Designing a Minibinder for a Ralstonia DUF4265 Protein

The target is a DUF4265 domain-containing protein from Ralstonia, possibly just one domain of it. Its binding site combines several strands with neighbouring loops.

Target sequence: MEADLHNLVDEREGVFKVVVSLPEDAWHNFSSELLWAEALEDGTMRVLNTPFFAKGLSYQDVISIKVESDGIFFNSVVSSGGHSTYRLIRNESVDDEIFKGRWGGLAELGCTYESFLIGSAYMYAIDVPPSTDVRKVYSLLEAGEKDEIWDFDEGKYAGSNY

Starting binder, 72 residues: NWRLNLELGDYGIRFILRKEGDKYSLSLRYADDDEEWEESEFDTLEELKDAFIEAVRESIKYLRSKGIEVPQ

In silico complex, binder last:
Amino acid sequence: MEADLHNLVDEREGVFKVVVSLPEDAWHNFSSELLWAEALEDGTMRVLNTPFFAKGLSYQDVISIKVESDGIFFNSVVSSGGHSTYRLIRNESVDDEIFKGRWGGLAELGCTYESFLIGSAYMYAIDVPPSTDVRKVYSLLEAGEKDEIWDFDEGKYAGSNY
Amino acid sequence: NWRLNLELGDYGIRFILRKEGDKYSLSLRYADDDEEWEESEFDTLEELKDAFIEAVRESIKYLRSKGIEVPQ
Repeated sequence: MEADLHNLVDEREGVFKVVVSLPEDAWHNFSSELLWAEALEDGTMRVLNTPFFAKGLSYQDVISIKVESDGIFFNSVVSSGGHSTYRLIRNESVDDEIFKGRWGGLAELGCTYESFLIGSAYMYAIDVPPSTDVRKVYSLLEAGEKDEIWDFDEGKYAGSNY
Repeated sequence: NWRLNLELGDYGIRFILRKEGDKYSLSLRYADDDEEWEESEFDTLEELKDAFIEAVRESIKYLRSKGIEVPQ
């Protein structure tokens, strides 16, 4: 039996690790990503963290899953939680003080992040809650990219178009 | 309370993991016309997890015994 099935273990009751298969992509070498999700009463799960790599999937989305020999795998989004996801890579010339200064505007809009160190570069997975105007978030992300603070991309857009 | 519905790959073997009150349960059904659920109850999450891992292992062995190629 695969060691990945033992990664069902969580430290909280009803929370499981879910594997998301990633498509082949030249910008990273990962074939999968782990997410935390909580089981619901209807047989589906709610995502508990913001994905770094998976597209079309956000914090608070409700998902279906399937089991494989090597783990519990993401199958599909059953319903959107209304959160959007952006990812950014901080330019290596940018120190924490400069980053945090630019991040402040996103924080004031209600965004949060998780970070991951890849080699010498920080990657951030950004959660945009449903109550936040995603257009304002996007404008700040574009401004930071223009000023060479970070590169960014969109993981999932869940807001209304204007 | 919570429930988790799972299928093993695309092979039609289904699991339901459940917590109701202070009890955990595992239900298993093979996808033939006699779709009877096998159910076991446990007092702890650890026991449920161990039972689930064993059930997946046994299900893979069952599929292989029928000549079905199941990836490692």

All structures and binding outcomes here come from computation, not experiment. Each step edits the best design so far and is compared with it. Residues are the binder's unless marked as the target's.

1. Problem: Is Q72N predicted to weaken or strengthen association with the target? Solution: It strengthens it in the model, and the edit stays. Glutamine and the shorter asparagine both only graze target Ser69 from the end of the chain, so the contacts leave the gain unexplained.

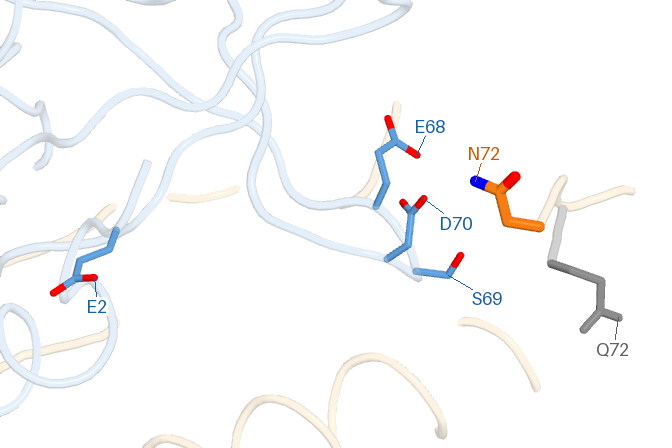
Q72N near target Glu68, Ser69 and Asp70, with the old side chain gray, the new one orange and the target's residues blue. These views use one predicted model apiece and draw its polar contacts as dashes; some don't hold up in repeat predictions, and the text doesn't count them.

2. Problem: Does V56I reduce predicted affinity? Solution: Yes, it seems to fall, so Val56 remains. Both side chains rest against target Val67 from the helix, and Asp10 gains a salt bridge to target Lys66. Neither observation accounts for the decline.

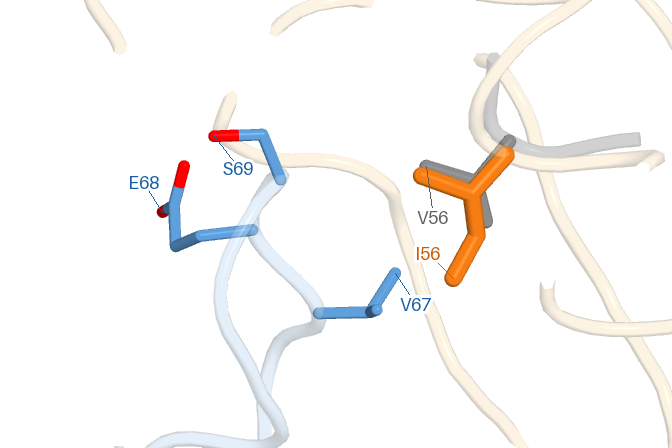
V56I beside target Val67, Glu68 and Ser69.

3. Problem: Is the E7K variant expected to bind less well? Solution: Yes, far less well, and it is dropped. Glu7, in the first strand, makes a backbone hydrogen bond with target Val67, while the variant has no reliable placement. Lysine could offer the same backbone atoms, so that bond does not explain the loss. Reversing the charge against an acidic target may contribute.

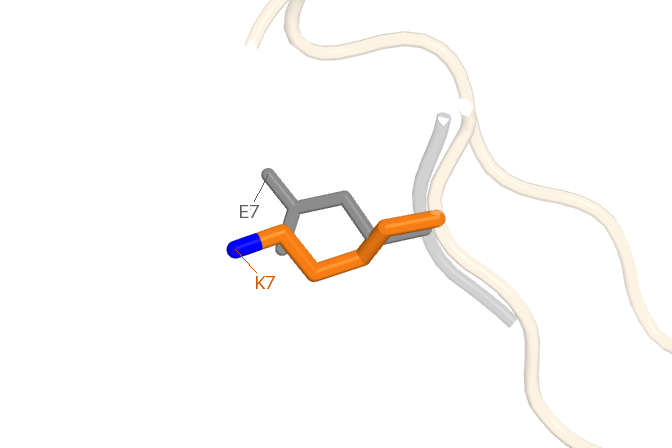
E7K, with no target residue close enough to be drawn.

4. Problem: Does L6A weaken or strengthen the modelled association? Solution: It strengthens it and is kept. Leu6, in the first strand, presses against target Ile65, Lys66 and Val67, whereas alanine just brushes Ile65 and Val67. Phe15 loses target Val67, but Trp2 now packs and hydrogen-bonds with target Glu13, and Asp10 pairs with target Lys66. A smaller side chain may let the strand settle more favorably.

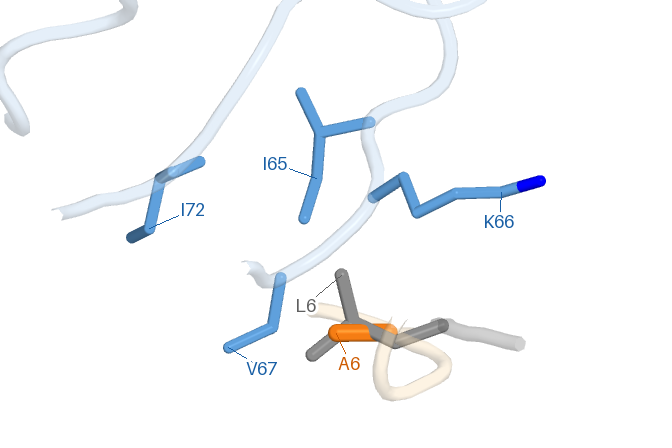
L6A among target Ile65, Lys66, Val67 and Ile72.

5. Problem: Does N1F/L8W/K49Q/I53S reduce computed affinity? Solution: Yes, it appears to drop sharply, and the set is discarded. The model cannot place this variant with confidence. Beforehand, Asn1 grazes target Glu41, Leu8 lies against target Val67 and Glu68, Lys49 meets target Val9, and Ile53 covers target Leu5 and His6. Bulky tryptophan or small, polar serine could spoil that packing, but no edit is isolated.

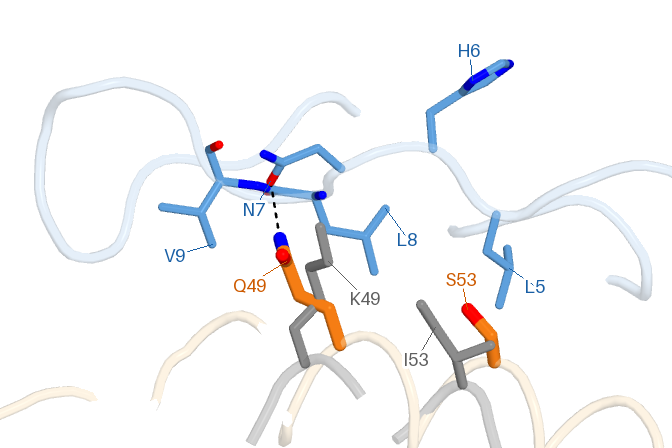
K49Q and I53S near target Leu5, His6 and Val9.

6. Problem: Is I53L/R57L predicted to bind less well? Solution: Yes, less well, so neither edit stays. On the helix, Ile53 packs against target Leu5 and His6, and Arg57 hydrogen-bonds to that histidine. Neither leucine keeps a lasting contact, plausibly because one branches differently and the other has no side-chain donor. Ala6 and Phe15 gain target Val67, while Trp2 loses target Glu13.

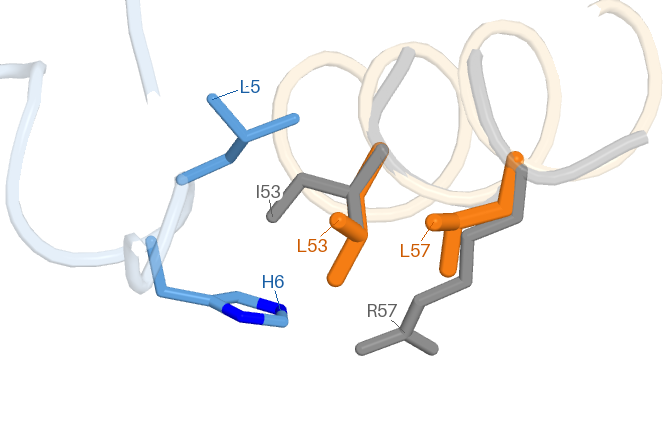
I53L and R57L beside target Leu5 and His6.

7. Problem: With Ala6 now present, does V56I weaken or strengthen the predicted association? Solution: It does neither appreciably, and Val56 stays. Valine touches target Leu5 and Val67, isoleucine only Val67. Set beside step 2, this suggests that the extra carbon's effect depends on the surrounding design.

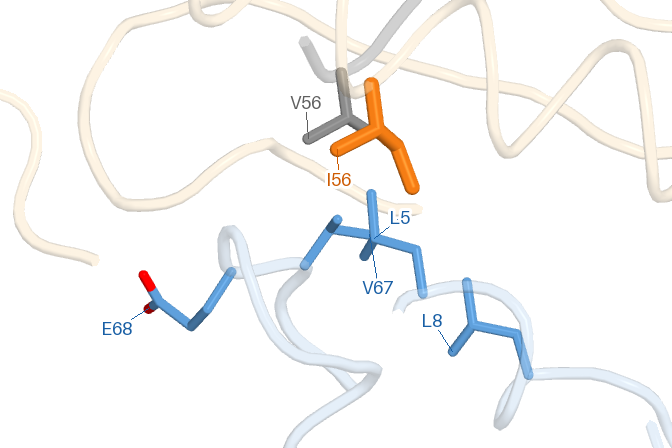
V56I near target Leu5, Leu8 and Val67.

8. Problem: Does L4S reduce modelled affinity? Solution: Yes, it seems to fall steeply, and Leu4 is retained. From the first strand, leucine nestles against target Phe16, Met45 and Ile65. With serine, no dependable complex emerges. A short, polar side chain probably leaves this hydrophobic patch poorly covered.

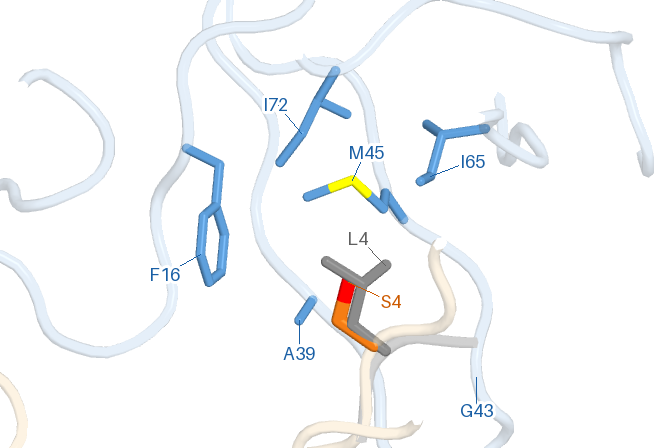
L4S drawn on the earlier design's pose, among target Phe16, Met45 and Ile65.

9. Problem: Is the L8A variant expected to bind less well? Solution: Yes, much less well, and it is set aside. Leu8, in the loop after the first strand, leans on target Val67 and Glu68. Alanine likely cannot reach as far, and the variant's position becomes uncertain. Trimming leucine is thus favored at position 6 but costly just two residues along.

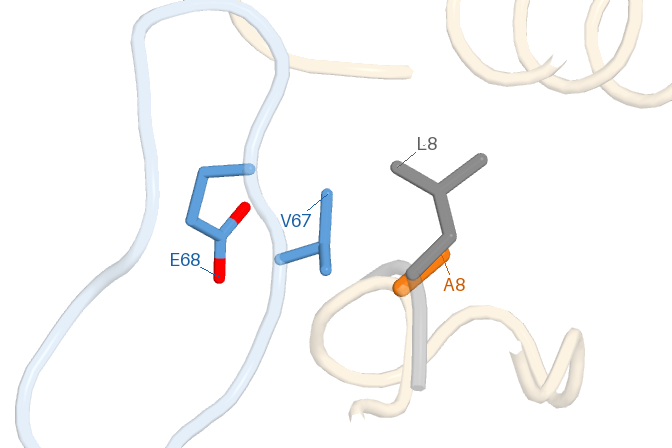
L8A beside target Val67 and Glu68.

10. Problem: Does A6L/I53V/S59G/E69K weaken or strengthen the computed association? Solution: It weakens it, and the set is dropped. Leu6 again packs on target Ile65 and Val67, Val53 keeps target Leu5 and His6, and positions 59 and 69 have no lasting target contact before or after. Phe15 gains target Val67 and Leu45 gains target Val9, but Val56 loses target Val67 and Trp2 loses target Glu13. This partly reverses step 4, making Leu6 a suspect, though glycine could also loosen the helix.

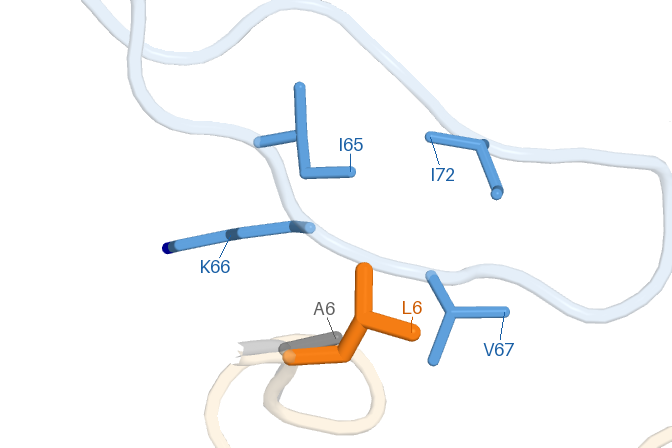
A6L among target Ile65, Lys66, Val67 and Ile72.

11. Problem: Does R3K/N5R/E7A/I60V reduce predicted affinity? Solution: Yes, apparently by a wide margin, so nothing is kept. Arg3, Asn5 and Glu7 pair through their backbones with target Leu40, Gly43 and Val67, respectively, while Ile60 on the helix touches target Ser69. The variant has no trustworthy placement. As in step 3, Glu7 is replaced, but the cause cannot be singled out.

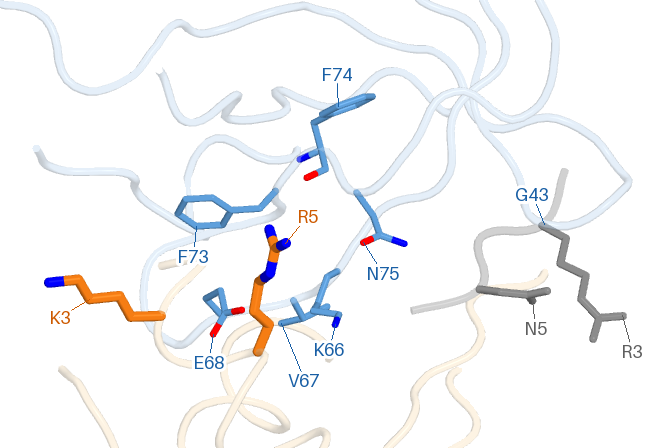
N5R and R3K drawn on the earlier design's pose, near target Gly43, Lys66 and Val67.

12. Problem: Is R3V/I53V predicted to bind less well? Solution: No, it binds better in the model, and both edits carry forward. Val3 keeps the backbone bond to target Leu40 and adds packing on target Glu41, while Val53 still covers target Leu5 and His6. Asn1 gains target Glu41 and Ala6 gains target Ile65 and Lys66, although Asn5 loses its bond to target Gly43. Valine's liking for strands may help at position 3, but the credit cannot be divided.

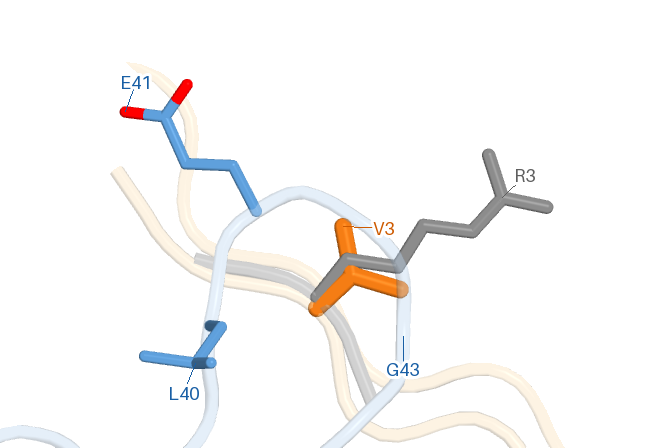
R3V beside target Leu40, Glu41 and Gly43.

13. Problem: Does G9M weaken or strengthen the modelled association? Solution: It weakens it, so Gly9 stays. Methionine preserves this loop's backbone bond to target Val67 and adds packing on target Glu68. However, Leu8 loses that glutamate, Asp10 loses its salt bridge to target Lys66, and Pro71 loses its bond to target Ser69. The new side chain may displace its neighbours or restrict a turn that suits glycine.

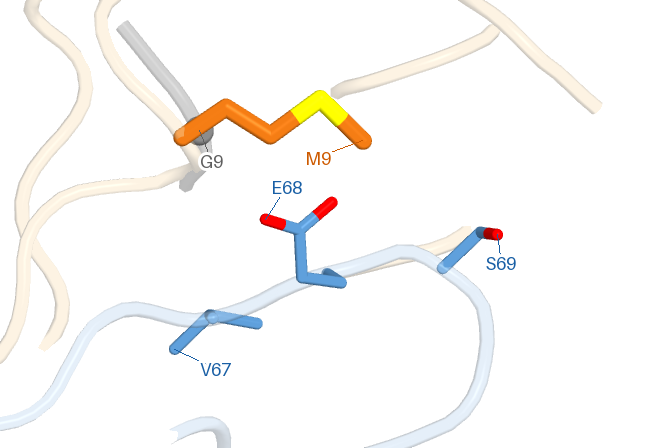
G9M near target Val67, Glu68 and Ser69.

14. Problem: Does L8H/K49N reduce computed affinity? Solution: Yes, it seems to fall greatly, and the pair is discarded. Leu8 packs against target Val67 and Glu68, while Lys49 reaches from the helix to target Val9 and hydrogen-bonds to the backbone of target His6. Histidine is more polar than leucine, and asparagine shorter than lysine. Either could explain why the model finds no convincing complex.

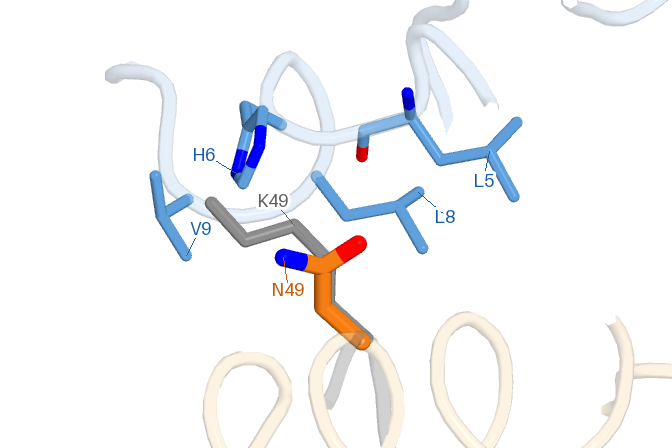
K49N near target Leu5, His6, Leu8 and Val9.

15. Problem: Is V3R/L45M/K49R/V56I expected to bind less well? Solution: No, it is predicted to bind better, and all four edits stay. On the helix, Met45 packs against target Val9 and Phe16, where leucine merely skimmed the surface. Arg49 keeps lysine's contacts and adds packing on target His6, while Ile56 holds target Val67 but loses Leu5. The restored Arg3 gives up target Glu41 and bonds through its backbone to both target Leu40 and Gly43. Asn5 regains its bond to target Gly43, Leu17 gains target Phe16, and Phe52 gains target Ile72, while Asn1 and Ala6 lose their step 12 gains. Longer side chains at 45 and 49 may fill the interface better, though neither is tested alone.

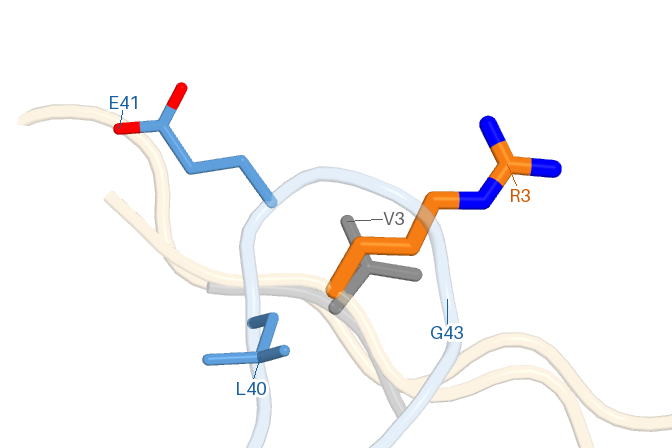
V3R beside target Leu40, Glu41 and Gly43.

16. Problem: Does N5P/L8D/D10E/R57W weaken or strengthen the predicted association? Solution: It weakens it greatly and is dropped, with no reliable placement found. Proline lacks the backbone NH useful for strand pairing, at a position where Asn5 bonds to target Gly43. Aspartate puts charge where Leu8 meets target Val67 and Glu68. Glu10 lengthens the salt-bridge partner of target Lys66, and Trp57 cannot replace arginine's salt bridge to target Glu2. Any of these could contribute.

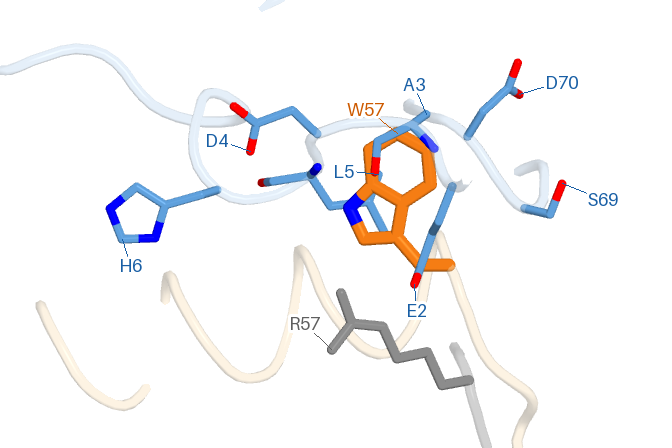
R57W drawn on the earlier design's pose, near target Glu2, Leu5 and His6.

The best design overall comes from step 15 and differs from the start by L6A/L45M/K49R/I53V/V56I/Q72N. It is predicted to bind far better than the starting design, with a confidently modelled interface.

Final sequence: NWRLNAELGDYGIRFILRKEGDKYSLSLRYADDDEEWEESEFDTMEELRDAFVEAIRESIKYLRSKGIEVPN

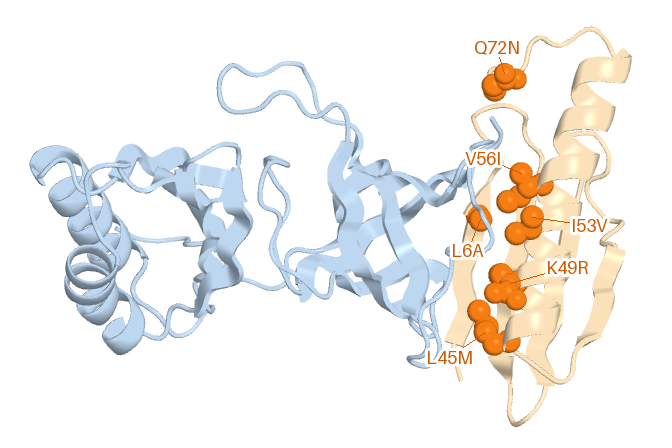
The whole final complex, with the target pale blue, the binder pale orange and side chains that differ from the start as orange spheres.

The predictions favor a binder whose first strand and following loop pair through the backbone with target Leu40, Gly43 and Val67. Leu4 supplies hydrophobic bulk against target Phe16, Met45 and Ile65, and Leu8 against target Val67 and Glu68. Between them, small Ala6 and acidic Glu7 are preferred. Trp2 meets target Glu13 and Phe16, and flexible Gly9 precedes Asp10, which pairs with target Lys66.

On the helix, the favored design offers hydrophobic residues at 45, 52, 53 and 56 to the patch around target Leu5, Val9 and Val67, and long, basic side chains at 49 and 57 to target His6 and Glu2, though most of that evidence comes from combined edits. The predictions argue against a small polar residue at 4, lysine at 7, a bulky side chain at 9 and replacing Leu8, since every variant that does so fares far worse.